Client: The target is a catechol 2,3-dioxygenase-like lactoylglutathione lyase family enzyme from Micromonosporaceae.

Target sequence: MTNLERSVTFYREMLGFYEIDSGSSSAVLASGDTRLVLRKVHDLSSVAGRLIYLNLEVGDVEAVYEDLMSKGVTFVHGPRPVNRGGKLELWAASFHDPDNHNIAITQWRAIR

Starting minibinder: RPFFVQVNLPDGTRVSFRRNSDGTVTVTIRDPNGQVYVYVYRDRRRRLPDRQEVFEFYDDQGNLLLELIIRIRNGRVTLELVLEVDDN

In silico complex, binder last:
Amino acid sequence: MTNLERSVTFYREMLGFYEIDSGSSSAVLASGDTRLVLRKVHDLSSVAGRLIYLNLEVGDVEAVYEDLMSKGVTFVHGPRPVNRGGKLELWAASFHDPDNHNIAITQWRAIR
Amino acid sequence: RPFFVQVNLPDGTRVSFRRNSDGTVTVTIRDPNGQVYVYVYRDRRRRLPDRQEVFEFYDDQGNLLLELIIRIRNGRVTLELVLEVDDN
């Protein structure tokens, strides 16, 4: 399995994206109105400055967290409040993709 | 149903893409200096031609950090993000 094949599998199986095109150097995945192009690059190495943080809003952050944990995802932290507005607070749980891009699943919840 | 994606870049740039319940799409870019650029699109507007708007973000050495494409096809707006994958 190539690194590209591993990343395609991750986004498809863990995050529910579906593949709409693929080749030897890139793949295109889709979820709703968002498309991810997974593109091979030479020596992405551990240079943190080239890694991004992708925040994905979900309907139930705890349910998605439990599902991903059951599939073997290691979380940096589980669902917890990370930001607070007037009537809502943002809950987030975060993990990494196979190339160490940061991913958070998020949900806005009413403040009690 | 509203949908929201946000990308944070290493330099502090934040890009968000939200499909609003009123049928509009809002793309917000906040640069590291806090300046905000807002682009609003309405899906299925018959007068809008097919096009794409490409945003490329570079580090201070000229290396590409992110390519983001807003595509308009047949009045529909989509967001395309490039994620880099390490070549074996």

Consultant: All structures and outcomes here are computed predictions, untested by experiment.

Client: Binder L79 and L81 pair with the target backbone at D33, R35 and V37, and L81 touches target L36. How does L79F+L81R affect the predicted thermodynamic favourability of binding?

Consultant: It drops sharply, and no reliable bound structure emerges. Arginine's charge may suit the nonpolar surface at target L36 poorly, though the phenylalanine could contribute.

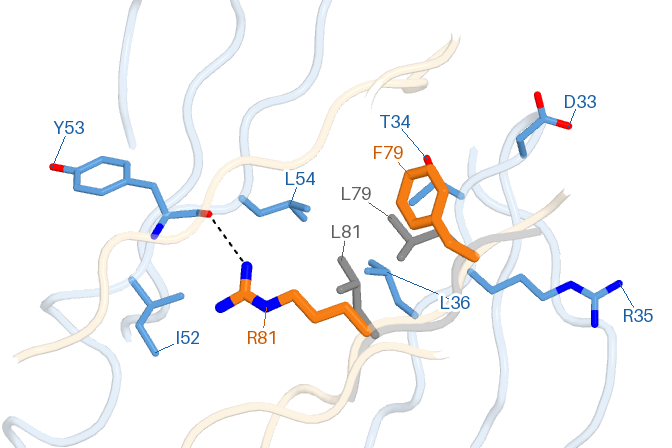
L79F and L81R near target R35, L36 and L54, with old side chains gray, new ones orange and target residues blue. The close-ups each come from a single predicted structure, whose polar contacts are dashed; some don't hold up in repeat predictions, and the text doesn't count them.

Client: Binder N63 has no steady contact, while E84 touches target V41, L44 and H101 and forms a salt bridge with R50. Is the binder predicted to be worse after N63R+E84L?

Consultant: No, it should bind better, and it becomes the parent sequence. From its loop, R63 forms a salt bridge with target D43 and touches S45, while L84 lies against target R39 and V41. The charge pair, the nonpolar packing or both may help. The binder's first strand also shifts, pairing F4 with target N55 instead of E57.

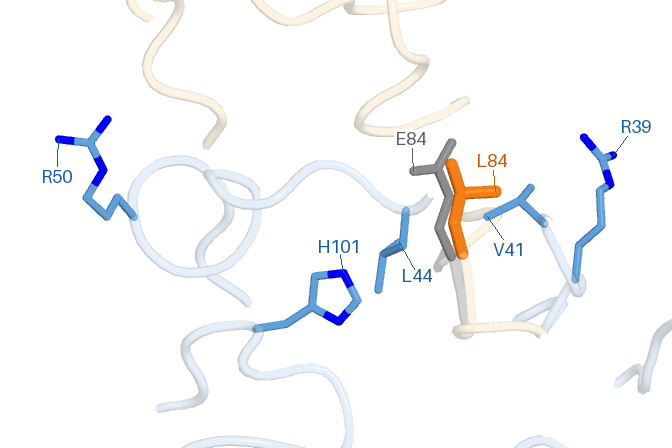
E84L near target R39, V41, L44 and R50.

Client: Binder F4, V5 and Q6 run along target Y53 and N55, and V85 sits against target N3, L4, L38 and D99. Is F4G+V5M+Q6V+V85Y modelled as worse at binding than the parent sequence?

Consultant: Yes, far worse. The first strand shifts again, M5 meets target T34, L54 and L56, and Y85 reaches target S7 and H101. Tyrosine may be too bulky for the valine's site, and glycine may loosen the strand.

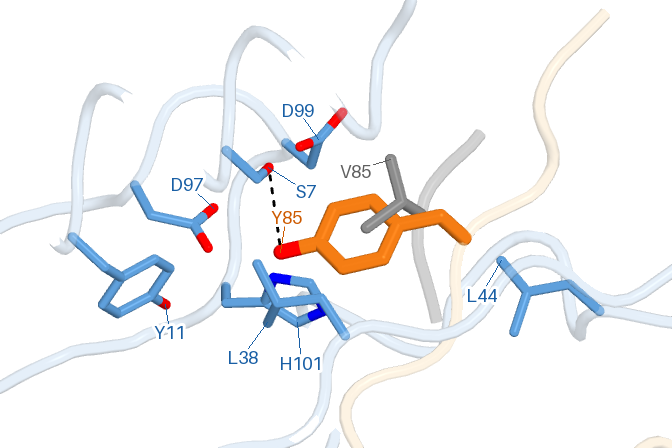
V85Y near target S7, L38, D99 and H101.

Client: Besides V85, binder R19 contacts target D33, D59 hydrogen-bonds to target S45, and V82 touches target V37 and R39. Would swapping to R19K+D59A+V82I+V85L be expected to improve our hit?

Consultant: No, it is a predicted setback. K19 and I82 keep their partners, but A59 loses the hydrogen bond. L85 reaches target S7, while binder D86 loses its backbone bond to target D99. Lost bonds or crowding by leucine could be responsible.

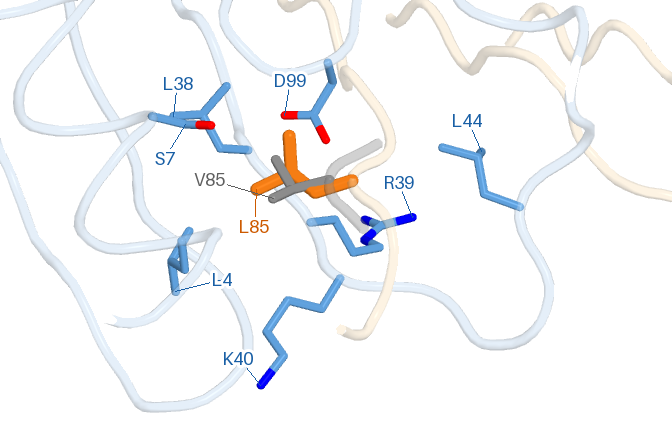
V85L near target L4, S7, L38 and D99.

Client: Binder F4 pairs with target N55, L65 touches target V47, A48 and L51, D87 bonds to target K40 and H42, and N88 grazes target N3. Is F4T+L65N+D87Q+N88S predicted to be a poorer binder?

Consultant: Yes, a poorer one. N65 and S88 gain hydrogen bonds to target S45 and N3, respectively, but N65 gives up nonpolar packing. Q87 loses the salt bridge to target K40 and the bond to H42. These losses probably outweigh the gains.

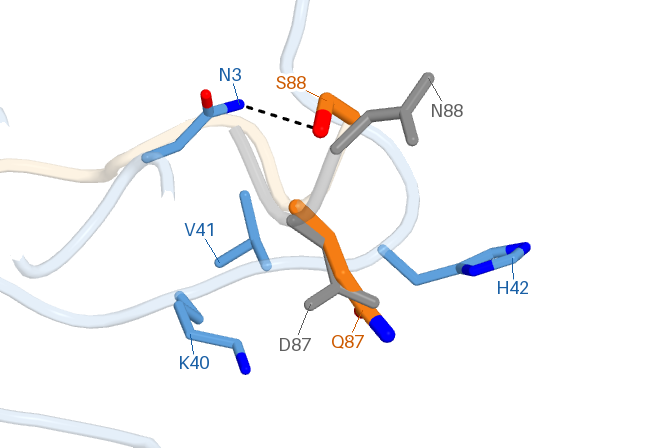
D87Q and N88S near target N3, K40 and H42.

Client: Binder F3 rests on target T34, L54 and L56, V5 brushes target Y53, L79 pairs with target R35, and E80 touches target R35 and V37. What does F3K+V5M+L79N+E80D do to the computed favourability of binding?

Consultant: It goes down. K3 pairs with the backbone of target E57, N79 hydrogen-bonds to target T34, D80 keeps its partners, and M5 makes little contact. Replacing two hydrophobic side chains with polar ones may cost more than the new bonds return.

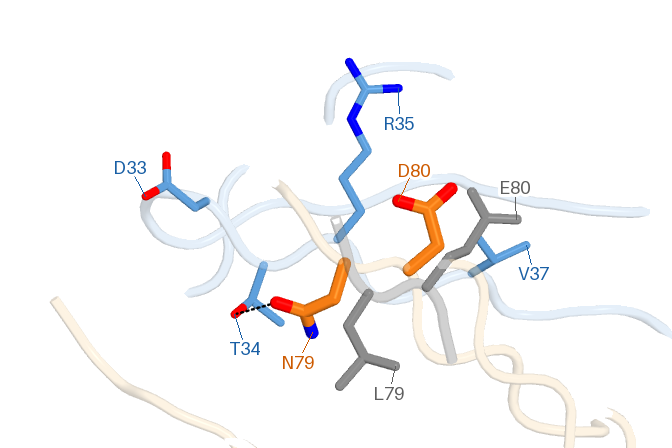
L79N and E80D near target T34, R35 and V37.

Client: Binder R1 only skims the target around S31 and E57, and N8 pairs with and rests against target L51. Is predicted binding worse after R1S+N8S?

Consultant: No, it is about the same, so the parent sequence stays. S1 remains peripheral and S8 keeps the backbone bond, suggesting that neither original side chain contributes much.

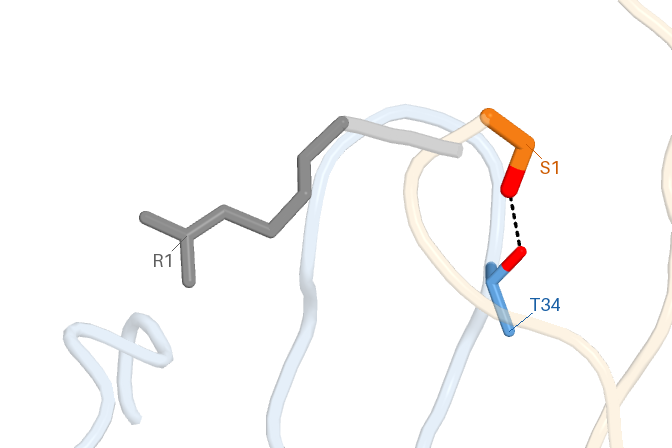
R1S near target T34, with the old binder laid onto the new pose.

Client: Binder R63 has its salt bridge to target D43, L81 touches target L36 and L54, and V85 and N88 lie by target N3. Is R63Y+L81M+V85Y+N88Y expected to be worse at binding?

Consultant: Yes, much worse. M81 keeps its contacts and Y88 stays marginal, but Y63 loses the salt bridge. Y85 still packs, while neighbouring D86 and D87 lose hydrogen bonds to target D99, V41 and H42. The large ring may displace the binder's tail.

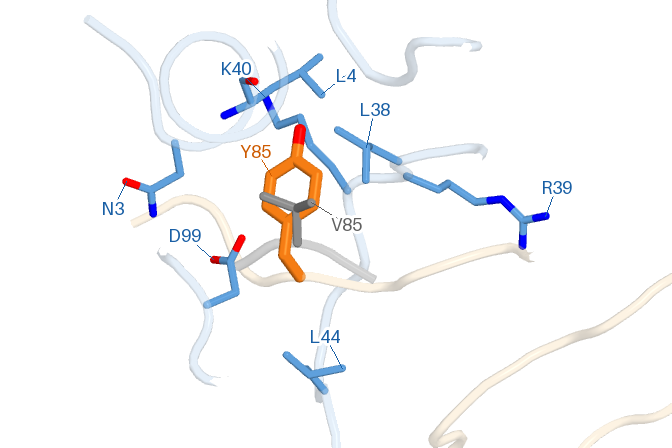
V85Y near target N3, L4, L38 and K40.

Client: Binder R1 and N88 make only glancing contact, while P2 and Q6 pair with target E57 and Y53. Would moving to R1E+P2I+Q6E+N88D improve our hit in the predictions?

Consultant: No, it is a lateral change and is not kept. I2 packs against target F17 and L56, D88 hydrogen-bonds to target N3, E6 keeps its pairing, and E1 remains loose. The contacts do not explain why these additions bring no gain.

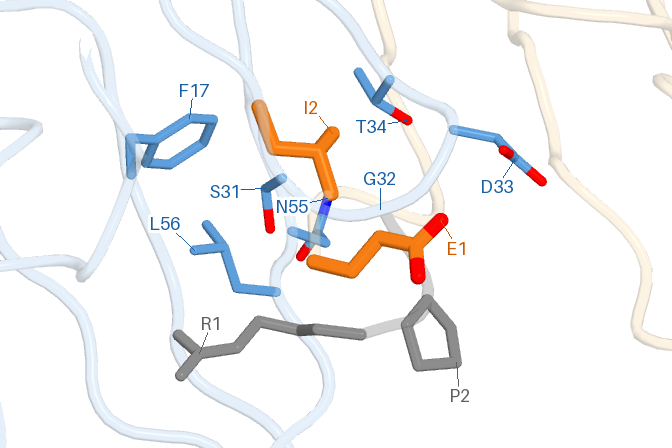
R1E and P2I near target F17, T34 and L56.

Client: Binder N8 and L65 touch target L51, D86 touches target L44, and L83 nestles among target Y11, L36, L38, L54 and H101. Is N8V+L65A+L83I+D86N modelled as a poorer binder?

Consultant: Yes, poorer. V8 and N86 preserve the backbone bonds, but I83 loses target Y11 and L54, and A65 retains only target A48. Reduced hydrophobic packing at either site is a plausible cause.

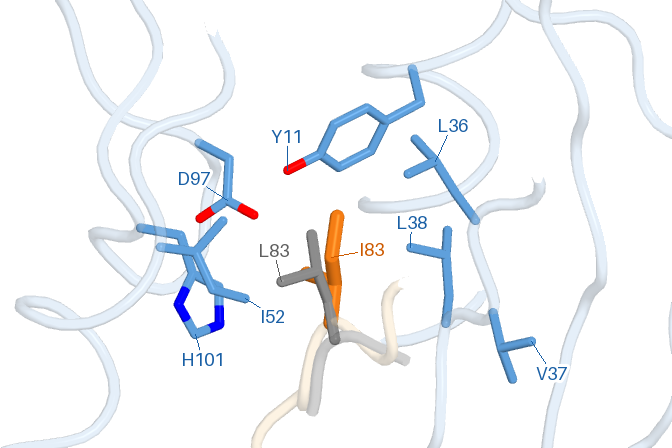
L83I near target Y11, L36, L38 and H101.

Client: Binder E80 lies across target R35 and V37, and L83 occupies that largely hydrophobic pocket. How does E80D+L83D change the predicted favourability of binding?

Consultant: It falls steeply, and the binder can no longer be placed with confidence. The likeliest reason is the cost of burying a short, charged aspartate where leucine sits, although E80D may add to it.

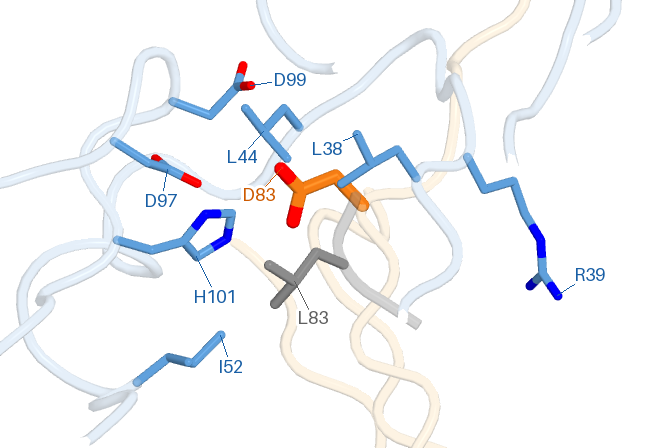
L83D near target L38, D97 and D99, with the variant laid onto the earlier design's pose.

Client: Binder L79 pairs with the backbone of target R35, which binder E80 also touches. Is the binder expected to be worse after L79R+E80A?

Consultant: Yes, far worse, with no trustworthy structure from which to read contacts. Arginine may fit poorly near nonpolar target residues such as L36, and alanine removes a negative charge beside target R35.

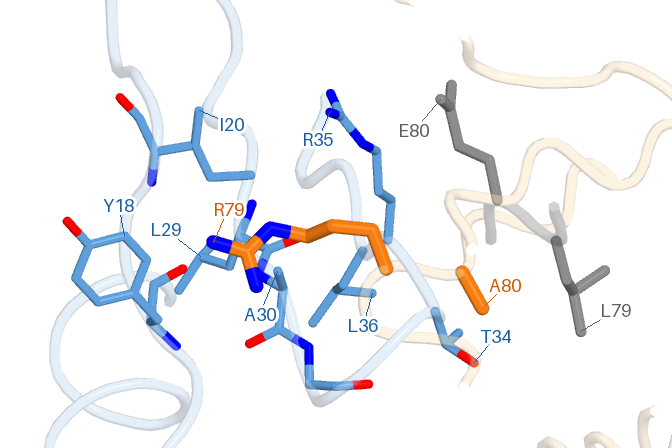
L79R and E80A near target L29, R35 and L36, with the variant laid onto the earlier design's pose.

Client: Binder F4 lies against target N55, and V82 against target V37 and R39. Is F4H+V82L predicted to be worse at binding than the parent sequence?

Consultant: No, they are comparable, and the parent sequence stays. H4 adds a hydrogen bond to target N55 and L82 keeps its partners, while binder E67 loses its salt bridge to target R39. Small gains and losses may cancel.

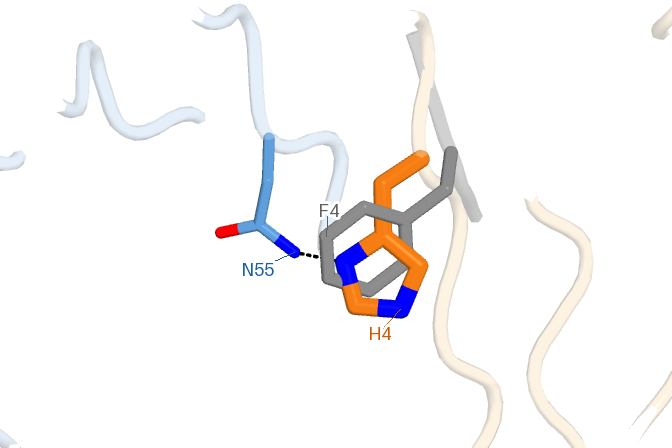
F4H beside target N55.

Client: Binder F3 covers target T34, L54 and L56, and L79 has its backbone bond to target R35. Would swapping to F3Y+L79M be expected to improve our hit?

Consultant: No, it is a sideways step and is not adopted. Y3 keeps only target L56, and M79 preserves the backbone bond. Methionine may be tolerated because, like leucine, it is nonpolar and moderate in size.

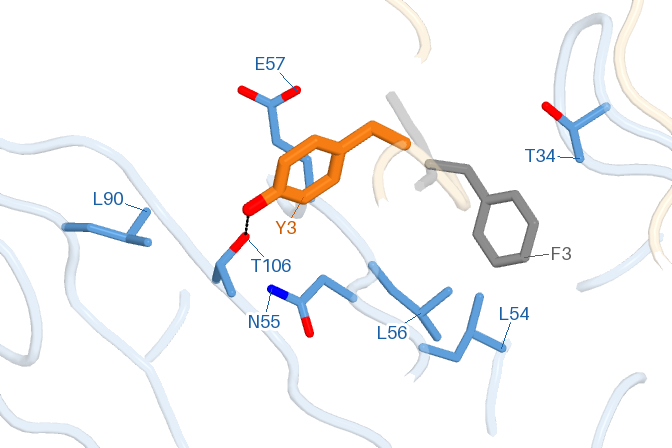
F3Y near target T34, L54 and L56.

Client: Binder P10 and L65 touch target L51, L83 fills the pocket by target L36 and L38, and L84 touches target R39 and V41. Is P10L+L65F+L83K+L84F computed to be a poorer binder?

Consultant: Yes, it is poorer. K83 forms salt bridges with target D97 and D99 but loses L36 and L54. L10 hardly reaches target L51, F65 trades target V47 for I52, and F84 keeps its partners. The salt bridges may only partly repay the cost of burying lysine.

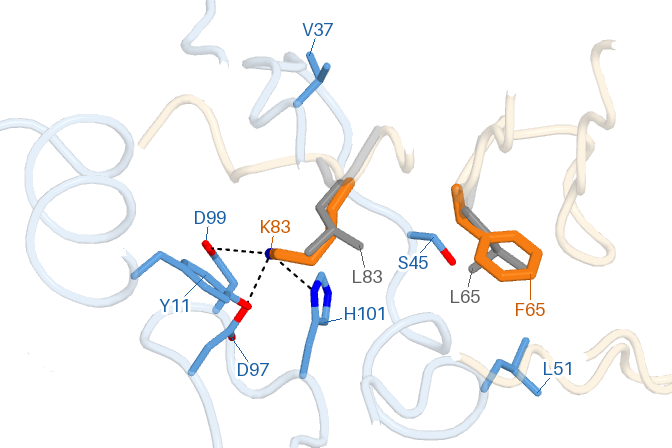
L83K and L65F near target Y11, L51, D97 and D99.

Client: Binder P2 and Q6 pair with target E57 and Y53, F3 covers target T34, L54 and L56, and binder F17 has no stable contact. How does P2I+F3K+Q6S+F17Y affect the modelled favourability of binding?

Consultant: It goes up, and this variant becomes the parent sequence. I2 tucks against target L15, F17, L56 and V58. The strand shifts so that K3 pairs with target E57 and binder F4 takes over the patch that F3 vacates. S6 hydrogen-bonds to target N55, and Y17 to target D33. P2I and F3K each appear in earlier variants that bring no gain, so the benefit may depend on the combination.

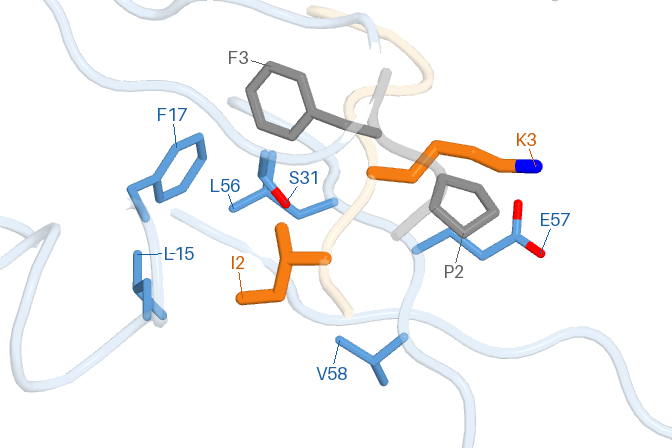
P2I and F3K near target L15, F17, L56 and E57, with the old binder laid onto the new pose.

Client: Binder R1 still only grazes the target, and N8 now pairs with target Y53. Is this parent sequence predicted to bind worse after R1S+N8S?

Consultant: No, about the same, so it stays unchanged. S1 skims target E57 and S8 keeps the pairing, probably because a backbone bond does not require asparagine's side chain.

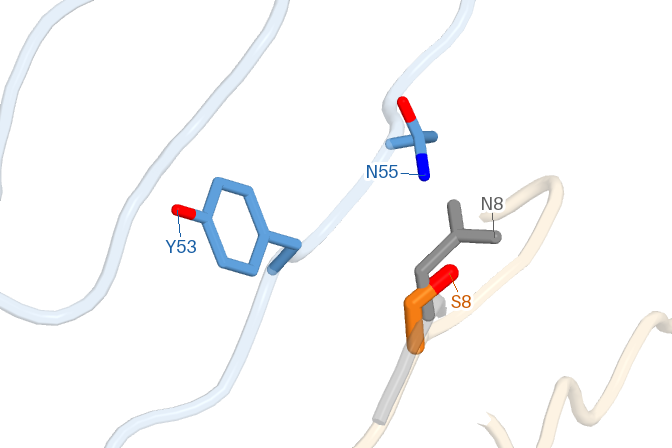
N8S near target Y53 and N55.

Client: Binder I2 sits in its hydrophobic patch, L65 now lacks a steady contact, L81 touches target L36, and L83 touches target L36 and L38. Is I2R+L65Y+L81V+L83I modelled as worse at binding?

Consultant: Yes, far worse. R2 loses the packing and the backbone bond to target S31. V81 and I83 keep their contacts, I83 adds target Y11 and H101, and Y65 reaches target A48 and I52. Losing the nonpolar anchor at position 2 is a likely cause, though the others may contribute.

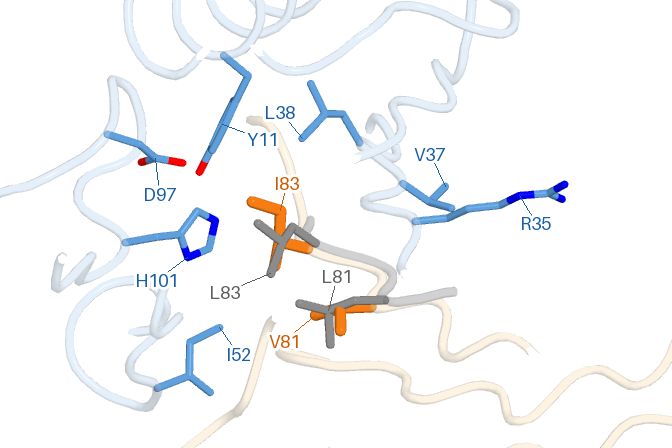
L83I and L81V near target Y11, V37, L38 and H101.

Client: Binder F4 covers target T34, L54 and L56, and L81 rests on target L36. Would swapping to F4L+L81H be predicted to improve our hit?

Consultant: No, it is a lateral change. L4 covers the same patch as the phenylalanine. H81 loses target L36 but hydrogen-bonds to the backbone of target R35, with which binder E80 gains a salt bridge. These polar contacts may offset the lost packing.

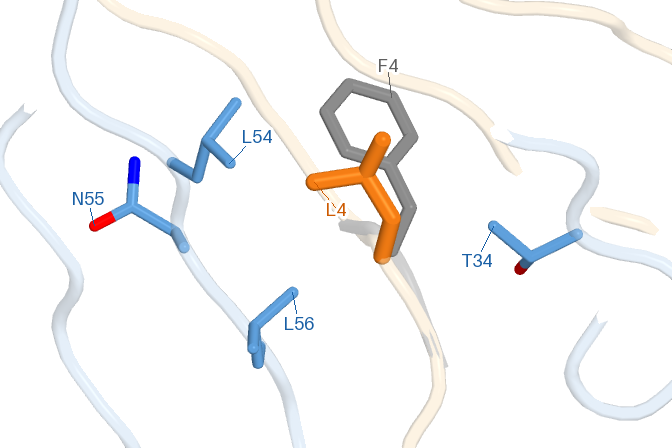
F4L near target T34, L54 and L56.

Client: Which design is best overall?

Consultant: The one carrying N63R+E84L and P2I+F3K+Q6S+F17Y. It is predicted to bind far better than the start, with a confidently modelled interface.

Its sequence: RIKFVSVNLPDGTRVSYRRNSDGTVTVTIRDPNGQVYVYVYRDRRRRLPDRQEVFEFYDDQGRLLLELIIRIRNGRVTLELVLLVDDN

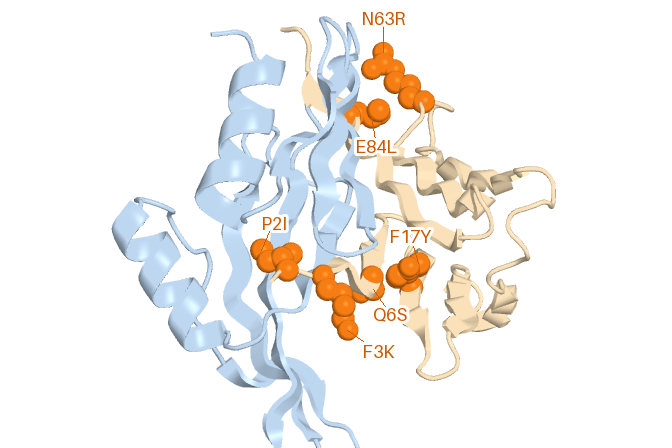
The whole final complex, with the target pale blue, the binder pale orange and side chains that differ from the start as orange spheres.

Client: What does this target want from a binder?

Consultant: The predictions favour two binder strands that pair with the target's backbone: residues 3 to 8 along target Y53 to E57, and residues 79 to 87 along target D33 to V41. Because every variant combines substitutions, the preferences at single positions are inferences.

Nonpolar side chains appear to anchor both strands. The favoured pattern is isoleucine at binder position 2 against target L15, F17 and V58, and phenylalanine or leucine at 4 over target L54 and L56. On the other strand it is leucine or methionine at 79, leucine at 83 and 84, and a compact valine at 85 beside target L38. Position 81 accepts leucine or histidine.

Around that core, the predictions favour polar partners: binder Y17 and R19 for target D33, E80 near target R35, and D87 for target K40 and H42. Binder positions 1 and 8 tolerate serine. They argue against arginine at 2, 79 or 81, a charge or isoleucine at 83, and larger side chains at 85, even where these add contacts.